Engineer: How does a helical minibinder grip a surface that combines strand backbone, which needs hydrogen-bond partners, with an exposed helical tryptophan, which needs nonpolar cover? That is the problem on 4a-hydroxytetrahydrobiopterin dehydratase.

The target sequence is MGFETLLGKTPATLEEIRIRVGHALQRHPLCRNVRFDIVSVPRTARGGNWTISLHAVEPTALWEASDIVADIQAAYDLQAARA

The starting binder is SQLEELKRVAKERIKAIKKVFEAAEKKVEAKGGSPGGIAIIKIIKAFEDMLDALEAELDDEDISEDSVVDILGSIEQIFSSFKRHFRYYLDEDD

Modelled complex:
């Protein structure tokens, strides 16, 4: 009974994911200046094929940013990146 | 290499999350060092120990990319668990 496609993950390009993460972080006052990169990873049994690299982040910003990113990770899969 | 980049990402995330845990320890200490506060600090240090164990796994020269990705997931689960346990205790100061 594999209904993992019913979990609501939407395929998106790296650029689309970067834009959505950036927009979501920008809306939160503590995360507005958080710098990040989107990193492709091999797909795991837990389902994700990308993660985030957060740079120069303060503790309170990391707390909120991790929640925001987790929601986006749950919603989107990275489409195969073109070489 | 992709493996080395993933290891770097995981290590940087561990370092950043440890700063959150250190800040939480300082908040607990500022509240006066009661027996309840001492117990909370020990729990926070247990979360730190879990991150230290994952960091040690990352130093294994034979570690695979899949293992590093699994470690990244474990790091997030540890942080998520920490936030659930301590959200209200730490947020009262704001």
């Amino acid at each position: 009974m594999g209904f993992e496609t019913l979990l609501g993950k939407t395929p998106a390009t790296l650029e689309e994911i970067r834009i959505r993460v950036g927009h979501a972080l920008q809306r939160h006052p503590l995360c507005r200046n958080v710098r990040f990169d989107i990193v492709s990873v091999p797909r795991t049994a837990r389902g994700g094929n990308w993660t985030i690299s957060l740079h120069a982040v303060e503790p309170t910003a990391l707390w909120e940013a991790s929640d925001i990113v987790a929601d986006i990770q749950a919603a989107y899969d990275l489409q195969a990146a073109r070489a | 290499s992709q493996l080395e980049e993933l290891k770097r990402v995981a290590k940087e995330r561990i370092k950043a999350i440890k700063k959150v845990f250190e800040a939480a320890e300082k908040k607990v200490e500022a509240k006066g060092g009661s027996p309840g506060g001492i117990a909370i600090i020990k729990i926070i240090k247990a979360f730190e120990d879990m991150l230290d164990a994952l960091e040690a796994e990352l130093d294994d020269e034979d570690i695979s990319e899949d293992s590093v990705v699994d470690i990244l997931g474990s790091i997030e689960q540890i942080f998520s668990s920490f936030k659930r346990h301590f959200r209200y205790y730490l947020d009262e100061d704001d």

Analyst: Binder helix 1 follows the strand, and helix 3 covers the tryptophan, target W63. Every structure and binding effect here is computed, not measured.

Engineer: The first trial makes I17V and V20A in helix 1. Binder I17 grazes target L62, while V20 rests against P59, L62 and W63. How does binding compare with the start?

Analyst: It is predicted to bind better and becomes the reference, the design later trials build on. V17 still grazes L62, A20 keeps only P59, and binder A23 joins it there, though binder L90 leaves W63. Smaller side chains may let the helix settle closer.

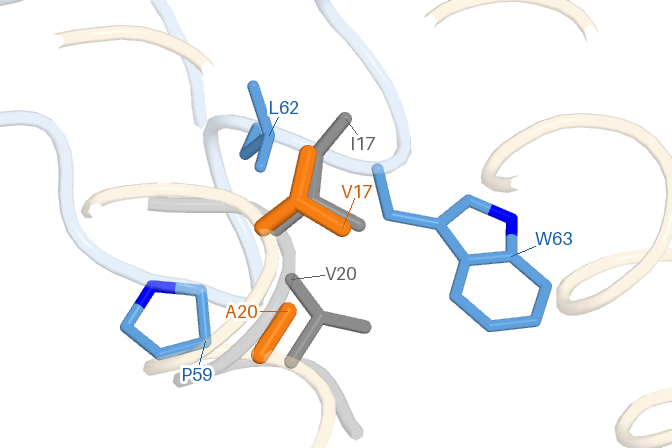
V20A and I17V beside target P59, L62 and W63, with old side chains gray, new ones orange and target residues blue. Each close-up shows one of several predicted models, with close polar atoms joined by dashes; a bond that most other predictions lack is treated as absent in the text.

Engineer: Next are K19E and A20S. K19 brushes target E58 and P59, and A20 sits on P59. Enhancing, neutral or detrimental?

Analyst: Detrimental, as modelled. S20 keeps P59 and E19 skims V57 and P59. Binder E12 gains a hydrogen bond to target S53, but binder R13 loses one to T51. A hydroxyl may suit the proline poorly, or the new acid may repel E58.

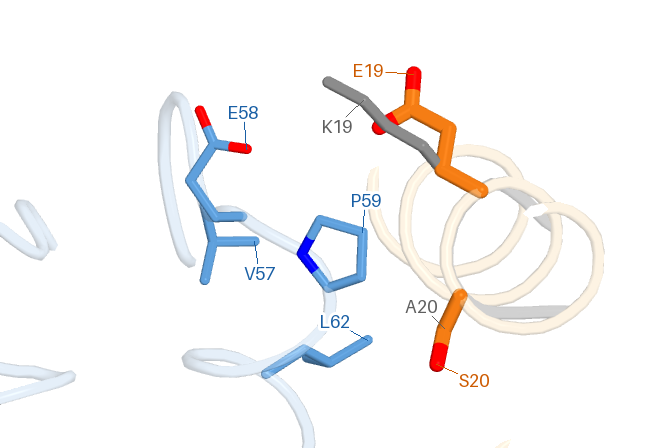
A20S and K19E near target V57, E58, P59 and L62.

Engineer: V17I restores the isoleucine beside target L62, and F79A removes a helix 3 ring lying on L62, W63 and S66. Which way does affinity move?

Analyst: Sharply downward in the prediction, with no reliable bound arrangement. The starting design accommodates I17, so the missing ring is the likelier cause.

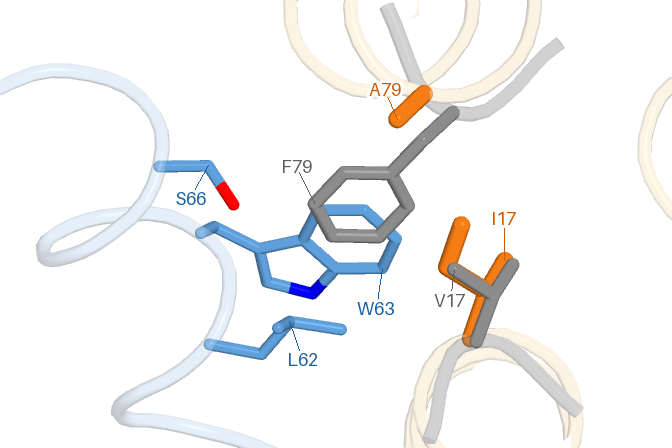
F79A and V17I near target L62, W63 and S66.

Engineer: A20G strips the methyl from against target P59, and F79Y adds a hydroxyl to that same ring. How does this compare?

Analyst: Predicted binding is far worse, and the binder cannot be placed confidently. Glycine may loosen the helix, or the hydroxyl may fit badly.

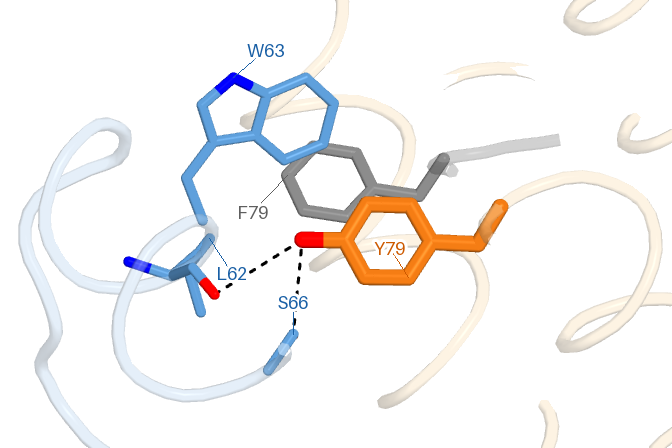
F79Y beside target L62, W63 and S66.

Engineer: How would you classify E5G with L6V? In helix 1, E5 leans on target V39 and L6 on V41.

Analyst: Strongly detrimental by prediction, leaving the docking uncertain. Both replacements are smaller and poorer helix formers, which could undermine this end.

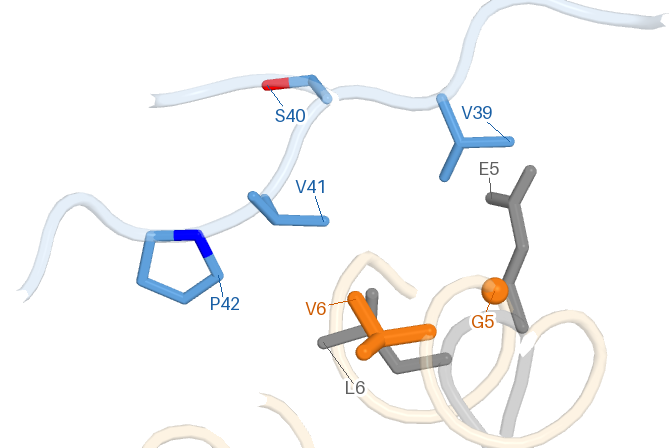
L6V and E5G along target V39, S40, V41 and P42.

Engineer: Now R13A and E76R. R13 hydrogen-bonds to target T51 and the I52 backbone, while E76 lightly touches target T51 and Q73. Up or down?

Analyst: Affinity likely drops steeply, and no trustworthy complex emerges. Alanine cannot make those side-chain bonds, and an arginine at 76 evidently does not compensate.

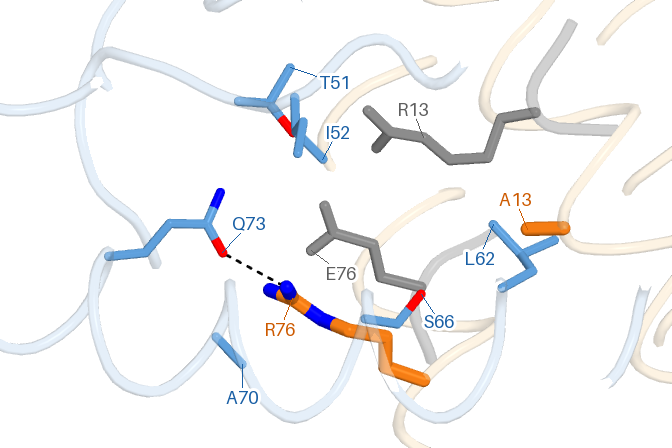
E76R and R13A near target T51, I52, L62 and S66.

Engineer: E5F changes the contact with target V39. K83Y replaces a lysine that lies along W63, hydrogen-bonds to its backbone and to S66, and forms a salt bridge with D67. Better or worse?

Analyst: Far worse in the model, with no dependable placement. Tyrosine cannot supply the positive charge, a plausible cause, though E5F may contribute.

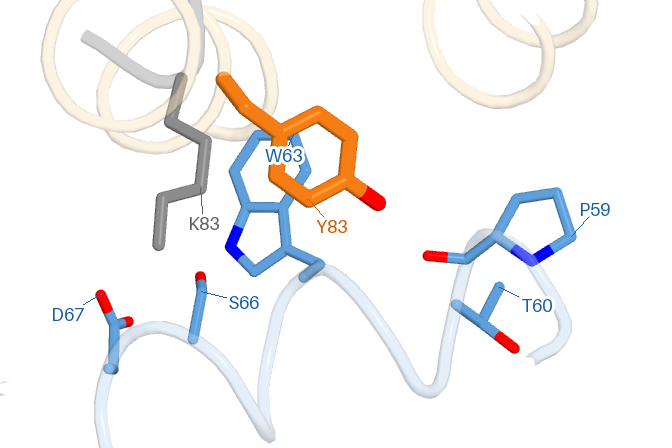
K83Y, overlaid on the earlier pose, near target W63, S66 and D67.

Engineer: What is the effect of K19N with G73Q? K19 skirts target E58 and P59, and G73, in helix 3, has no consistent partner.

Analyst: Enhancing, as computed, so both carry forward. N19 grazes P59, binder Q73 just reaches target T44 and G47, and binder E12 bonds to S53. These modest changes explain little, but replacing glycine may steady the helix.

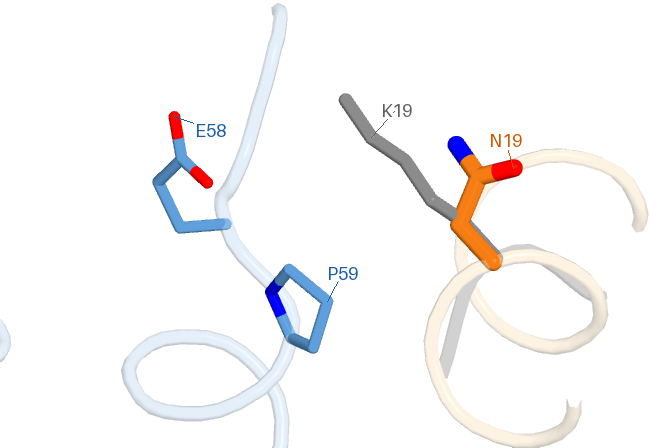
K19N beside target E58 and P59.

Engineer: Then come E12S and L72P. E12 hydrogen-bonds to target S53 and H55, and L72 is only just in touch with T51. Where does affinity go?

Analyst: Far downward, the prediction says, without a convincing bound structure. Serine may be too short, but proline could disrupt helix 3 by itself.

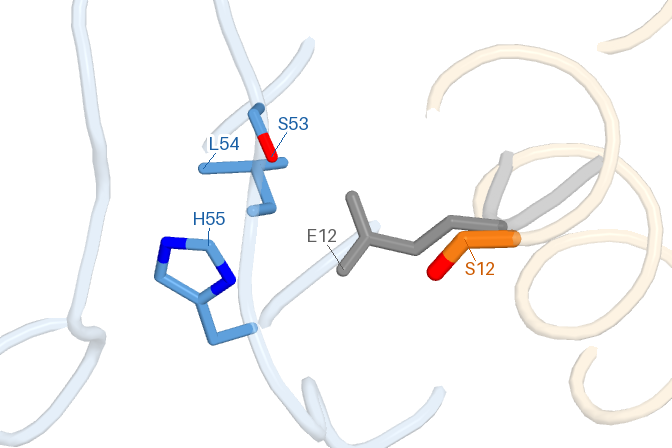
E12S, overlaid on the earlier pose, near target S53, L54 and H55.

Engineer: A16N alters a faint contact with target V57 and L62, and E65A one with P42. How does the binder fare?

Analyst: It is expected to bind better and becomes the reference. N16 hydrogen-bonds to the target L54 backbone and nestles against V57 and L62, while binder E12 also bonds to that backbone. A65 still skims P42. Satisfying the strand's backbone probably helps, though neither mutation is isolated.

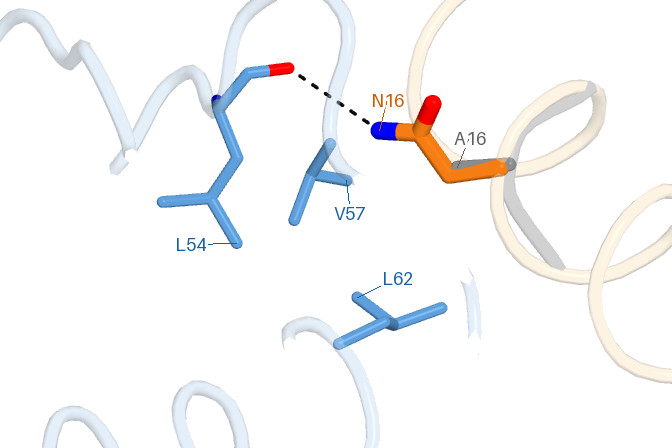
A16N beside target L54, V57 and L62.

Engineer: Classify N19L with F82L. N19 brushes target P59, and F82 presses on W63.

Analyst: Predicted to be heavily detrimental. L19 still brushes P59, but L82 loses W63. Binder E12 loses the L54 backbone and N16 loses V57. New contacts from binder Q73 to target R46 and binder R87 to D67 do not make up for it. Leucine probably covers the tryptophan less well.

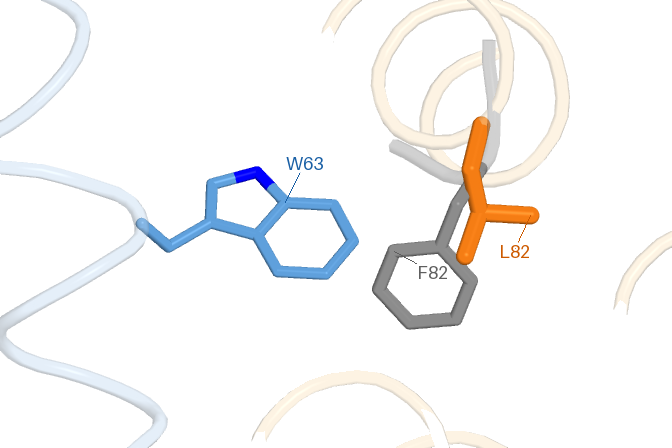
F82L beside target W63.

Engineer: E12A removes the acid that bonds to target S53, H55 and the L54 backbone. V69R replaces a valine nestled among V41, P42 and T44. Which direction?

Analyst: Affinity likely falls a long way, and the binder's position becomes uncertain. Lost hydrogen bonds or a crowded arginine could each be responsible.

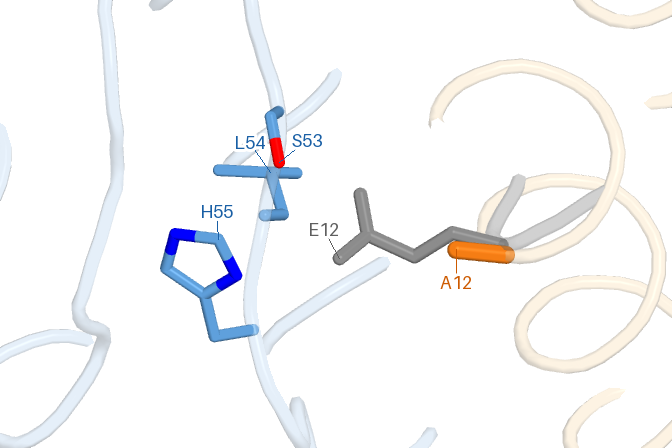
E12A, overlaid on the earlier pose, near target S53, L54 and H55.

Engineer: How do R13L and N19V compare with the reference? R13 bonds to target T51 and I52, and N19 grazes P59.

Analyst: Modelled binding is far worse. V19 settles on P59, but L13 has no lasting contact, binder E12 loses the L54 backbone, and N16 leaves L62. Nonpolar bulk seems no substitute for hydrogen bonds at 13.

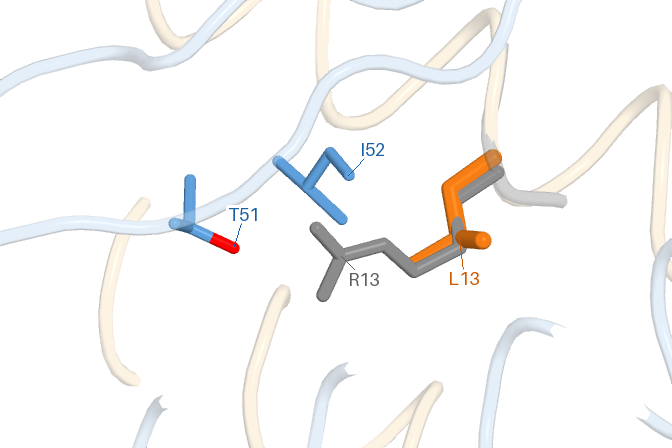
R13L beside target T51 and I52.

Engineer: R13Q puts an amide at that T51 and I52 contact, and D66E lengthens a binder residue just touching target P42. What effect?

Analyst: Detrimental in the prediction. Q13 keeps the I52 backbone bond but loses T51, and E66 loses touch. Binder E12 leans on H55 but releases the L54 backbone. Glutamine appears to do only part of arginine's job.

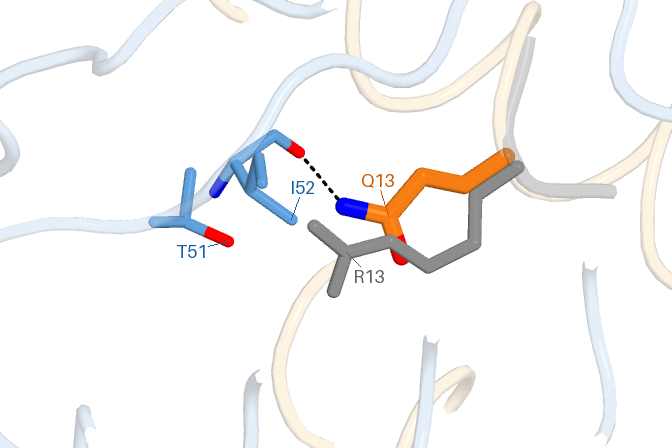
R13Q beside target T51 and I52.

Engineer: L72N changes the light contact with target T51, while F82L again replaces the ring on W63. Does affinity rise or fall?

Analyst: It likely falls sharply. Neither new residue holds a contact, binder V9 leaves target S53, and binder V69 leaves V41. Both F82L variants lose that W63 contact, implicating the ring, although each carries another mutation.

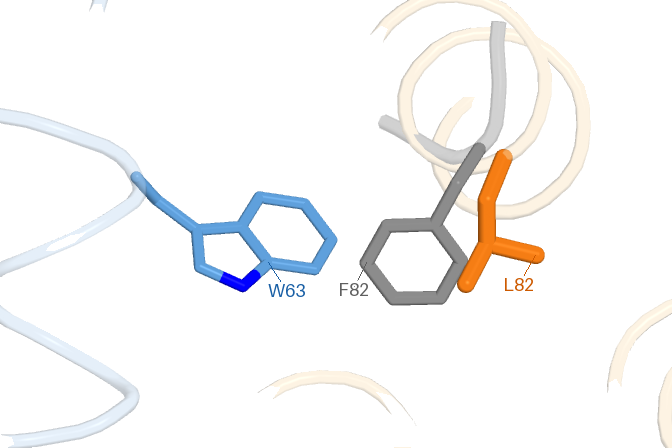
F82L and target W63.

Engineer: E12R reverses the charge facing target S53, L54 and H55, and R13A removes the side chain bonded to T51 and I52. How does that compare?

Analyst: It is predicted to bind worse. R12 forms a salt bridge with target D37, bonds to S53 and lies against L54 and H55. Binder N16 adds backbone bonds to H55 and V57, and V9 reaches V39. A13 holds nothing, however, and the gains apparently cannot offset that.

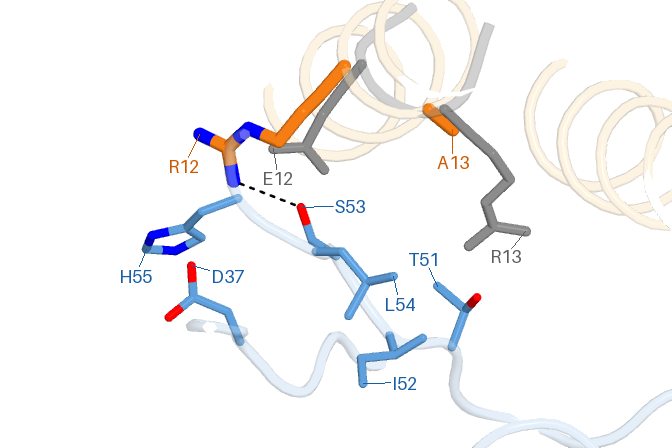
E12R and R13A near target D37, T51, I52, S53 and H55.

Engineer: Classify Q2Y with V69A. Q2 rests on target P42, and V69 on V41, P42 and T44.

Analyst: Enhancing, by prediction, and both are kept. Y2 lies against S40 and P42 and hydrogen-bonds to the S40 backbone. A69 keeps only P42. Binder Q73 gains target R46, while binder L6 leaves V41 and N16 leaves L62. The ring may cover the proline better, with alanine making room.

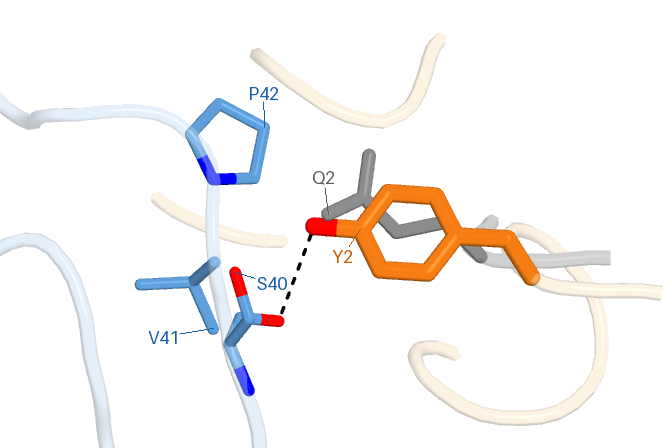
Q2Y beside target S40, V41 and P42.

Engineer: Which design is best overall?

Analyst: That one, carrying Q2Y, A16N, I17V, K19N, V20A, E65A, V69A and G73Q. It is predicted to bind far better than the start, with a confidently modelled interface.

Its sequence is SYLEELKRVAKERIKNVKNAFEAAEKKVEAKGGSPGGIAIIKIIKAFEDMLDALEAELDDEDISADSVADILQSIEQIFSSFKRHFRYYLDEDD

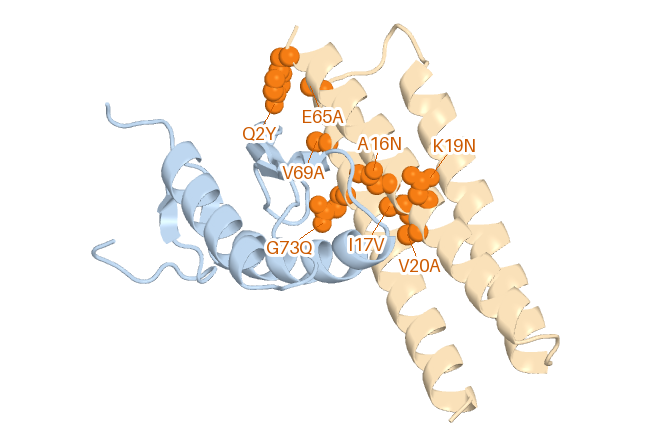
The final complex, with the target pale blue, the binder pale orange and changed side chains as orange spheres.

Engineer: What does this target want from a binder?

Analyst: The predictions favor long or amide-bearing polar side chains along target T51 to H55, supplied by binder E12, R13 and N16. Around target W63 they favor the rings of binder F79, F82 and F86, with K83 reaching D67. Small residues suit target P59, as binder A20 and A23 show, while Y2 and A69 cover target P42.

They disfavor replacing R13, shrinking F79 or F82, losing the charge at 83, and introducing glycine or proline into the helices. Because the mutations come in pairs, each preference remains an inference.